# Side-chain chemistry at the interface of a minibinder and a CheX-like protein

The target is a chemotaxis phosphatase CheX-like domain-containing protein from Pseudomonadota. Its site combines a hydrophobic patch, a polar helical face bearing acidic and basic groups, and a strand that runs into a loop.

Target sequence: MSDLNETEIKVFIDAVTNYFNQLTQETAQVRGAFLDDNSGTVPVYDYSGQISISGQFRGTITVSAPRAMIRHLLLALNESDQSDANLRDTVGELANTLAGNARKHFGGDMEISVPKTAAGAISNSGSRKRPYVIMVSWKTYSASLVVDIERLD

The starting design is a 69-residue minibinder that meets this site with two helices: SKEKLRQIKILYFYFVMVVNINSDNYNFVLEKYKKKPSKQLEEDLKYYAAKIEKATDHFISKAAEVLSE

In silico complex, binder last:
Amino acid sequence: MSDLNETEIKVFIDAVTNYFNQLTQETAQVRGAFLDDNSGTVPVYDYSGQISISGQFRGTITVSAPRAMIRHLLLALNESDQSDANLRDTVGELANTLAGNARKHFGGDMEISVPKTAAGAISNSGSRKRPYVIMVSWKTYSASLVVDIERLD
Amino acid sequence: SKEKLRQIKILYFYFVMVVNINSDNYNFVLEKYKKKPSKQLEEDLKYYAAKIEKATDHFISKAAEVLSE
């Protein structure tokens, strides 16, 4: 069993920054990345999307973003549906995009689920490691990306 | 106009991105389904196909709106 290394975590950093850059003229910035010690310092925003990881890996990828951030992204895409359902779907799509890029990088040994979404936090009763927490900013908004993945060597 | 082209470019990039990611996921799950069918894998395939369809409909609708302005 082994944690992901810096190069592997960079896959997630690049995926999230490129997501915003490709869809807007403003690239997201990573403000920090750290190992969480379960002290409760990981921000949870208005909506969360989570992908489960399996195969030769196990864990989750969780994105949490404020309502205003998701609304602004939808406006950039000329999308007028600002319902709670569409906001939740949008954060799930972001999680799916990050996980899909990860699977593409790590290959067939990494399996991903379809996303779960929720208002607020998503429970992760299976977490047993110190996940990487990536803090992301775009425009005036902050979001969190929690990479709680380990390789089953 | 340049603004119309910019809007179409953004819509197109979004469409391509969603189709590429969900098509890759669909194909991966399809290979697993072929080896060992299951209800869960069938639902996952439907999820990815629905995302591709939604992205396609979104592009067609929103691009038409831009071009009609």

All structures and all gains or losses in binding described here are computational predictions, untested by experiment. Each trial applies one or more swaps to the template, the best binder so far, and is compared with it.

## The strand and the hydrophobic contacts

Trial 1 makes the swap Phe28Arg in the binder's first helix, where the ring rests against target Arg103, Gly108 and Glu111. Computed binding is essentially unchanged, and the swap is not kept. The arginine forms a salt bridge with target Glu111 and a hydrogen bond to the Ile112 backbone, but repulsion from nearby Arg103 may cancel these gains.

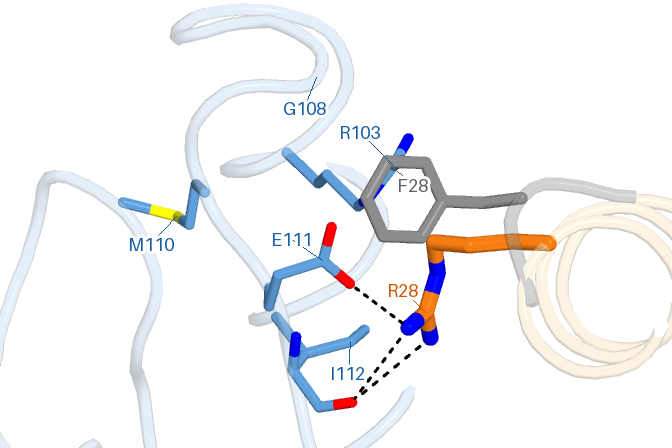
Phe28Arg beside target Arg103, Glu111 and Ile112, with the old side chain gray, the new one orange and target residues blue. Only one of the repeated predictions is pictured each time, with dashes for its possible hydrogen bonds; the discussion ignores those that don't recur across predictions.

Trial 2, Tyr14Ile/Tyr47Glu, changes a tyrosine on each binder helix. Tyr14 lies against target Leu23, Leu77 and Glu93, hydrogen bonding to the glutamate, while Tyr47 covers target Val114 and Pro115. The design ranks far worse. It cannot be placed reliably on the target, so the loss of aromatic packing is only a plausible cause.

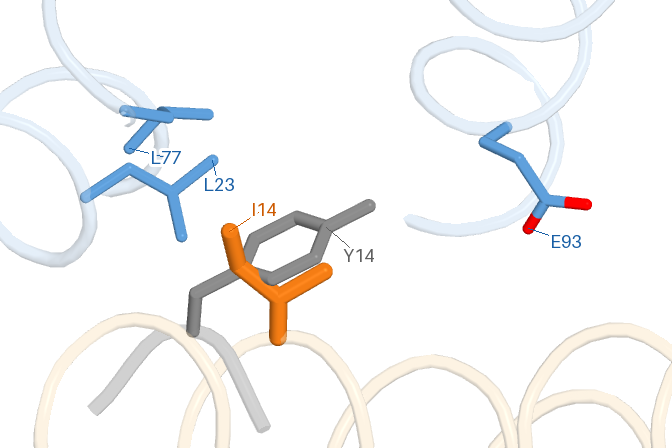
Tyr14Ile with target Leu23, Leu77 and Glu93.

Trial 3 combines Tyr14Val/Ile21Val/His58Tyr. Besides that same Tyr14, it alters Ile21, which touches target Gly100, and His58, which hydrogen bonds to the backbone of target Leu77. Predicted binding is much weaker. Val14 retains only target Leu23, Val21 meets Thr97, and Tyr58 meets Glu79. Valine may be too small to span the leucine patch, although any of the swaps could contribute.

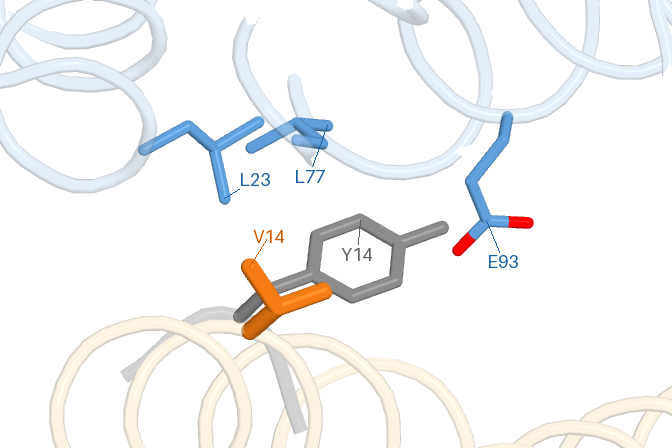
Tyr14Val among target Leu23, Leu77 and Glu93.

Trial 4 is Asn25His/Tyr48Phe/Lys62Met. In the template, Asn25 hydrogen bonds to target Asn96 and Arg103, Tyr48 touches target Val114, and Lys62 lies along target Asn78 and bonds to its backbone. Computed binding goes down. His25 and Phe48 keep the old partners, with His25 adding target Ile112, whereas Met62 keeps the packing without the hydrogen bond. That loss may matter, but it is not isolated.

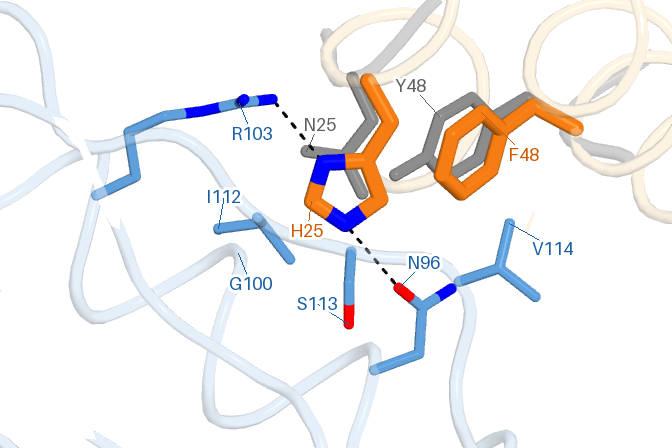
Asn25His and Tyr48Phe near target Asn96, Arg103, Ile112 and Val114.

In trial 5, Leu11Tyr enlarges a first-helix residue that only grazes target Leu77 and Asn78. The ranking hardly moves, so the template stands. The tyrosine packs against target Asn78 and hydrogen bonds to it, perhaps gaining little over the bonds that both groups could make with water.

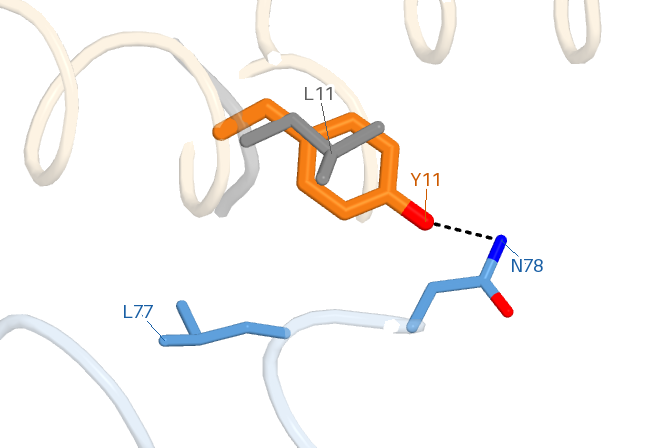
Leu11Tyr next to target Leu77 and Asn78.

Trial 6, Tyr47Ala, changes the second-helix residue lying over target Val114 and Pro115. Computed binding falls steeply. Alanine still touches the valine but no longer reaches the proline, and several polar contacts rearrange elsewhere. Aromatic rings stack well on proline, and a methyl group probably cannot replace that surface.

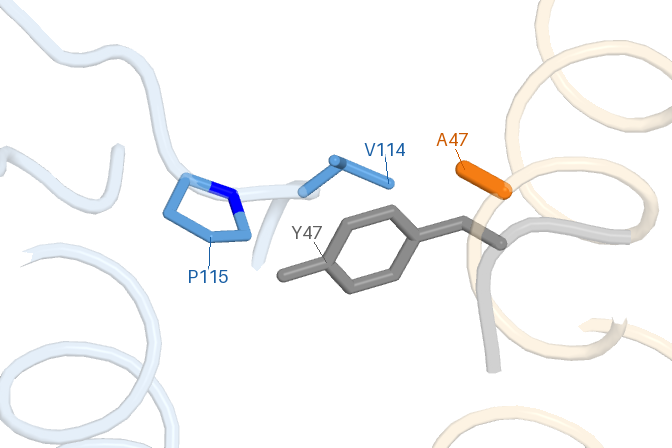
Tyr47Ala facing target Val114 and Pro115.

Trial 7 introduces Leu11Phe/Asn25Asp, replacing the leucine at the fringe of target Leu77 and Asn78 and the amide bonded to target Asn96 and Arg103. This variant ranks worse. Phe11 rests on target Asn78, while Asp25 forms a salt bridge with Arg103 and touches Ile112 but loses Asn96. Aspartate cannot donate a hydrogen bond and is costly to strip of water, which may outweigh the ion pair, though Phe11 could share responsibility.

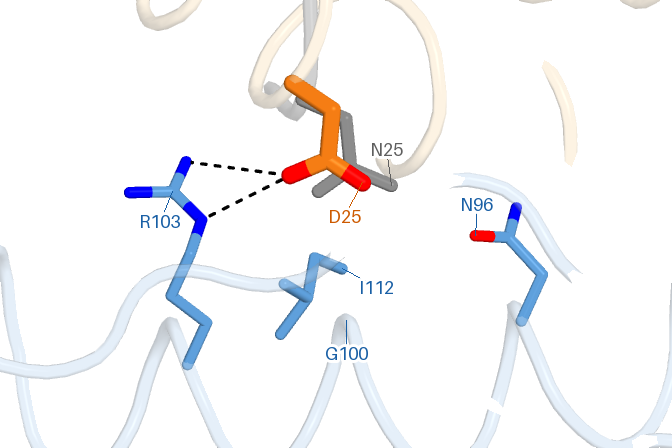
Asn25Asp with target Asn96, Gly100, Arg103 and Ile112.

With Tyr47Arg, trial 8 returns to the ring on target Val114 and Pro115. Predicted binding is far weaker, and no dependable model of the complex emerges. Taken with the alanine result, this suggests that the loop needs a broad, largely nonpolar partner, which a flexible charged chain does not supply.

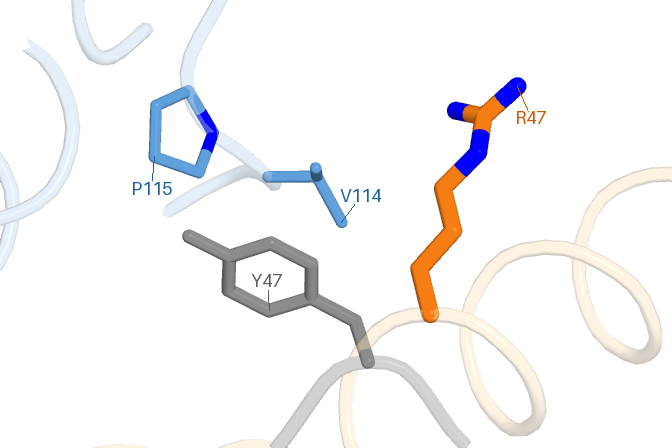
Tyr47Arg facing target Val114 and Pro115.

## The polar helical face and its borders

Trial 9 makes Lys51Arg in the second helix, where the lysine forms a salt bridge with target Asp89. Computed binding goes up, and this design becomes the template. Arg51 pairs with both Asp89 and Glu93 of the target, probably because its wide guanidinium group can span acids one helical turn apart. Target Glu93 also exchanges binder Tyr14 for Val18 and Asn22, and binder Leu11 settles against target Leu77.

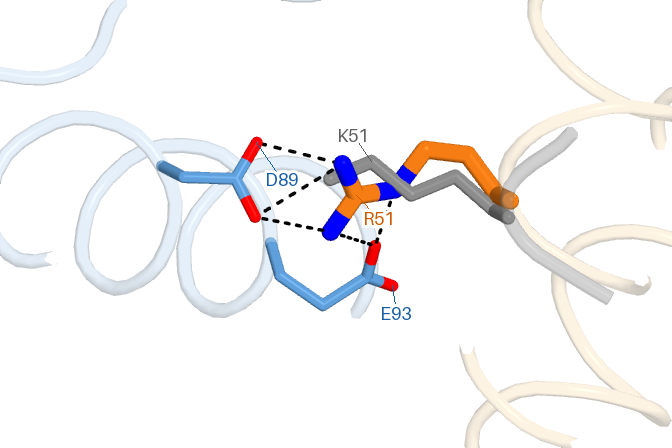
Lys51Arg with target Asp89 and Glu93.

Trial 10 applies Phe13Asn/Glu69Gln. Binder Phe13 leans on target Gln22 and Leu23, while the terminal Glu69 has no lasting target contact. The design ranks better, and both swaps are carried forward. Asn13 only brushes target Gln22 and Gln69 remains unengaged, so the contacts do not explain the gain.

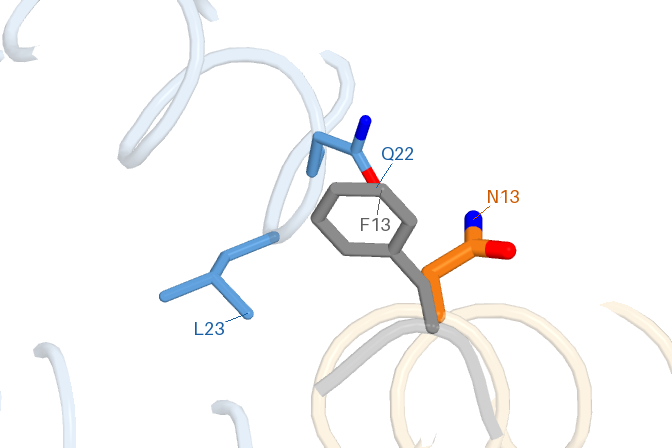
Phe13Asn beside target Gln22 and Leu23.

Trial 11 is Tyr14Trp/Tyr48Glu/His58Lys. In the current template, Tyr14 touches target Tyr19, Leu23 and Leu77, Tyr48 touches target Val114, and His58 touches target Leu77. Predicted binding is weaker. Trp14 keeps the leucines and bonds to target Glu93, but Glu48 and Lys58 give up the old packing, and binder Asn22 loses its hydrogen bonds. Placing charges beside nonpolar groups may be at fault, although the tryptophan cannot be excluded.

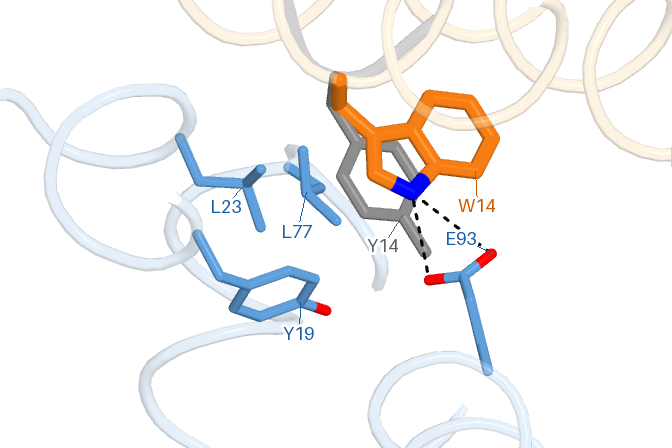
Tyr14Trp among target Tyr19, Leu23, Leu77 and Glu93.

Trial 12 combines Ile21Thr/Phe28Arg/His58Phe. Ile21 now lies against target Thr97, Gly100 and Asn101, Phe28 against target Arg103, Gly108 and Glu111, and His58 against target Leu77. Predicted binding is stronger, and all three swaps enter the template. Thr21 meets target Asn96, Arg28 again engages target Glu111 and the Ile112 backbone, and Phe58 covers target Leu77 and Glu79. Nearby, binder Lys62 gains a salt bridge with target Glu79, and Val66 reaches target Asn78. Since Phe28Arg alone was neutral on the starting design, the gain probably involves the other swaps or the combination.

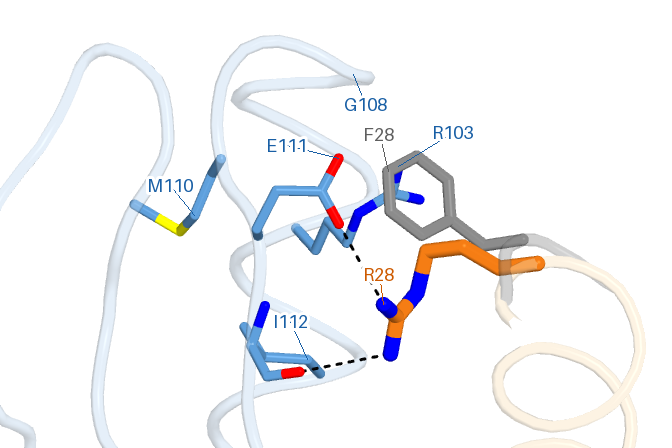
Phe28Arg near target Arg103, Gly108, Glu111 and Ile112.

In trial 13, Asn22Asp changes a first-helix amide that hydrogen bonds to target Glu93 and Asn96. Computed binding drops sharply. The aspartate keeps the bond to Asn96 but sets a negative charge beside Glu93. Because the shape barely changes, the likely cause is the replacement of a hydrogen bond by repulsion.

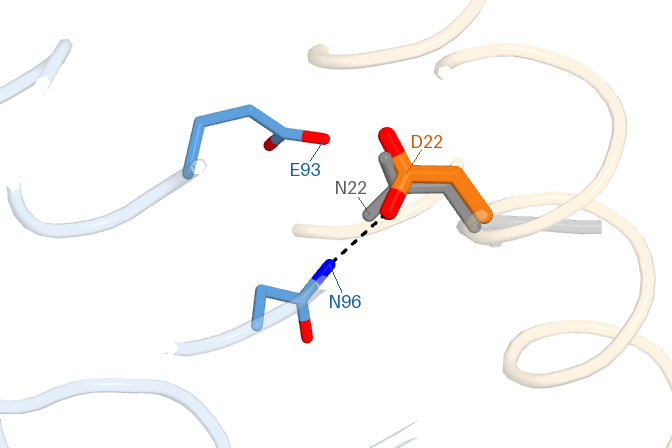
Asn22Asp with target Glu93 and Asn96.

Trial 14 makes Asn25Pro one turn along the same helix, where the asparagine bonds to target Asn96. The variant ranks worse. Proline makes no persistent target contact, and binder Arg28 loses its salt bridge with target Glu111. Beyond removing the amide, proline may distort the helix, as it lacks a backbone NH.

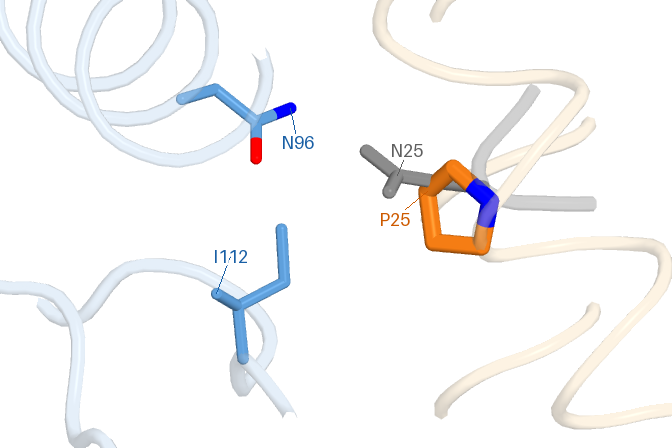
Asn25Pro near target Asn96 and Ile112.

## The acidic pair and the leucine patch

Trial 15 applies Ile10Val/Arg51Asn. Binder Ile10 touches target Ala76, and Arg51 bridges target Asp89 and Glu93. Predicted binding is much weaker. Both shorter side chains make only glancing contact, and the salt bridges from position 51 vanish. Given trial 9, their loss is the likelier cause, although Ile10Val is not tested separately.

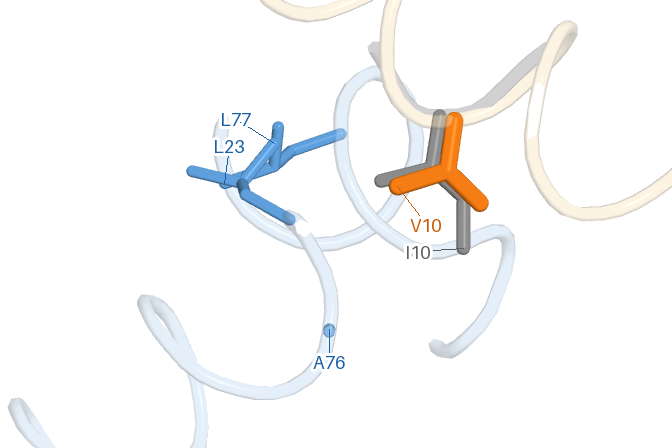
Ile10Val beside target Leu23, Ala76 and Leu77.

Trial 16, Tyr14Val/Thr21Asn/Tyr48Gln, alters residues that rest, respectively, on target Leu23 and Leu77, on Asn96, and on Val114. The design ranks far worse, and its position on the target is too uncertain for contacts to be assigned. The result agrees with the other trials that shrink Tyr14, though each includes further swaps.

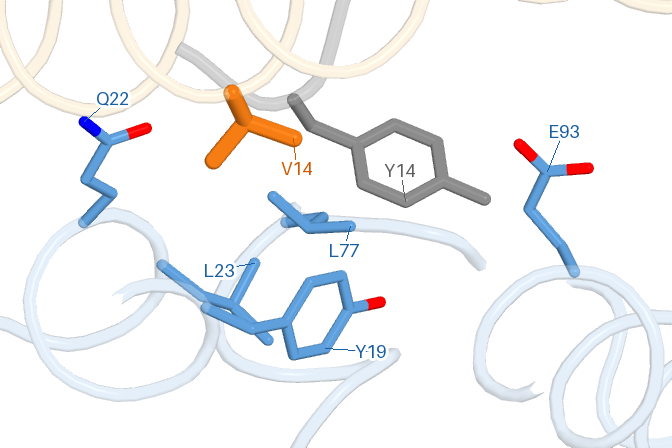
Tyr14Val with target Tyr19, Gln22, Leu23, Leu77 and Glu93.

## The interface as a whole

The best design comes from trial 12 and carries Phe13Asn/Ile21Thr/Phe28Arg/Lys51Arg/His58Phe/Glu69Gln. It ranks far better than the starting design, and its interface is modelled with confidence.

Final sequence: SKEKLRQIKILYNYFVMVVNTNSDNYNRVLEKYKKKPSKQLEEDLKYYAARIEKATDFFISKAAEVLSQ

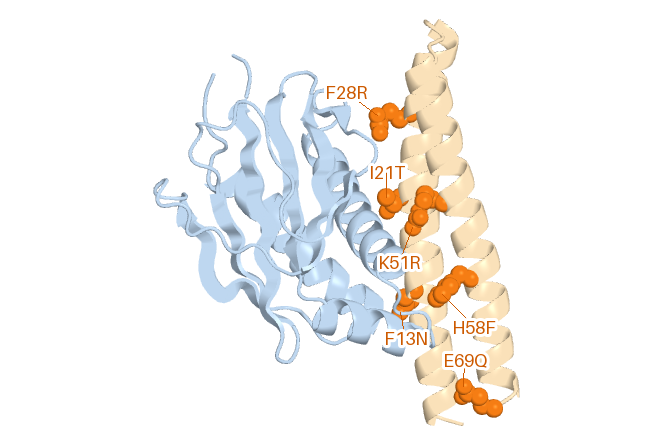
The final complex, with the target pale blue, the binder pale orange and side chains that differ from the start as orange spheres.

The predictions most clearly favor three binder residues, each supported by single swaps: tyrosine at position 47 to cover target Val114 and Pro115, arginine at 51 to span target Asp89 and Glu93, and a neutral amide at 22 to bond with target Glu93 and Asn96. With less certainty, they favor tyrosine at 14 on the target's Leu23 and Leu77 patch, tyrosine at 48 on target Val114, and asparagine at 25 beside target Asn96. Threonine at 21, arginine at 28 and phenylalanine at 58 are favored as a set, as are asparagine at 13 and glutamine at 69.

The same predictions argue against small or charged replacements for the interface tyrosines, an acid at binder position 22, a short neutral side chain at 51, and proline at 25. Extra polar contacts at 11 or 28 do little alone. The preferred binder keeps aromatic cover on both nonpolar patches and presents positive charge and hydrogen-bond donors to the target's acids.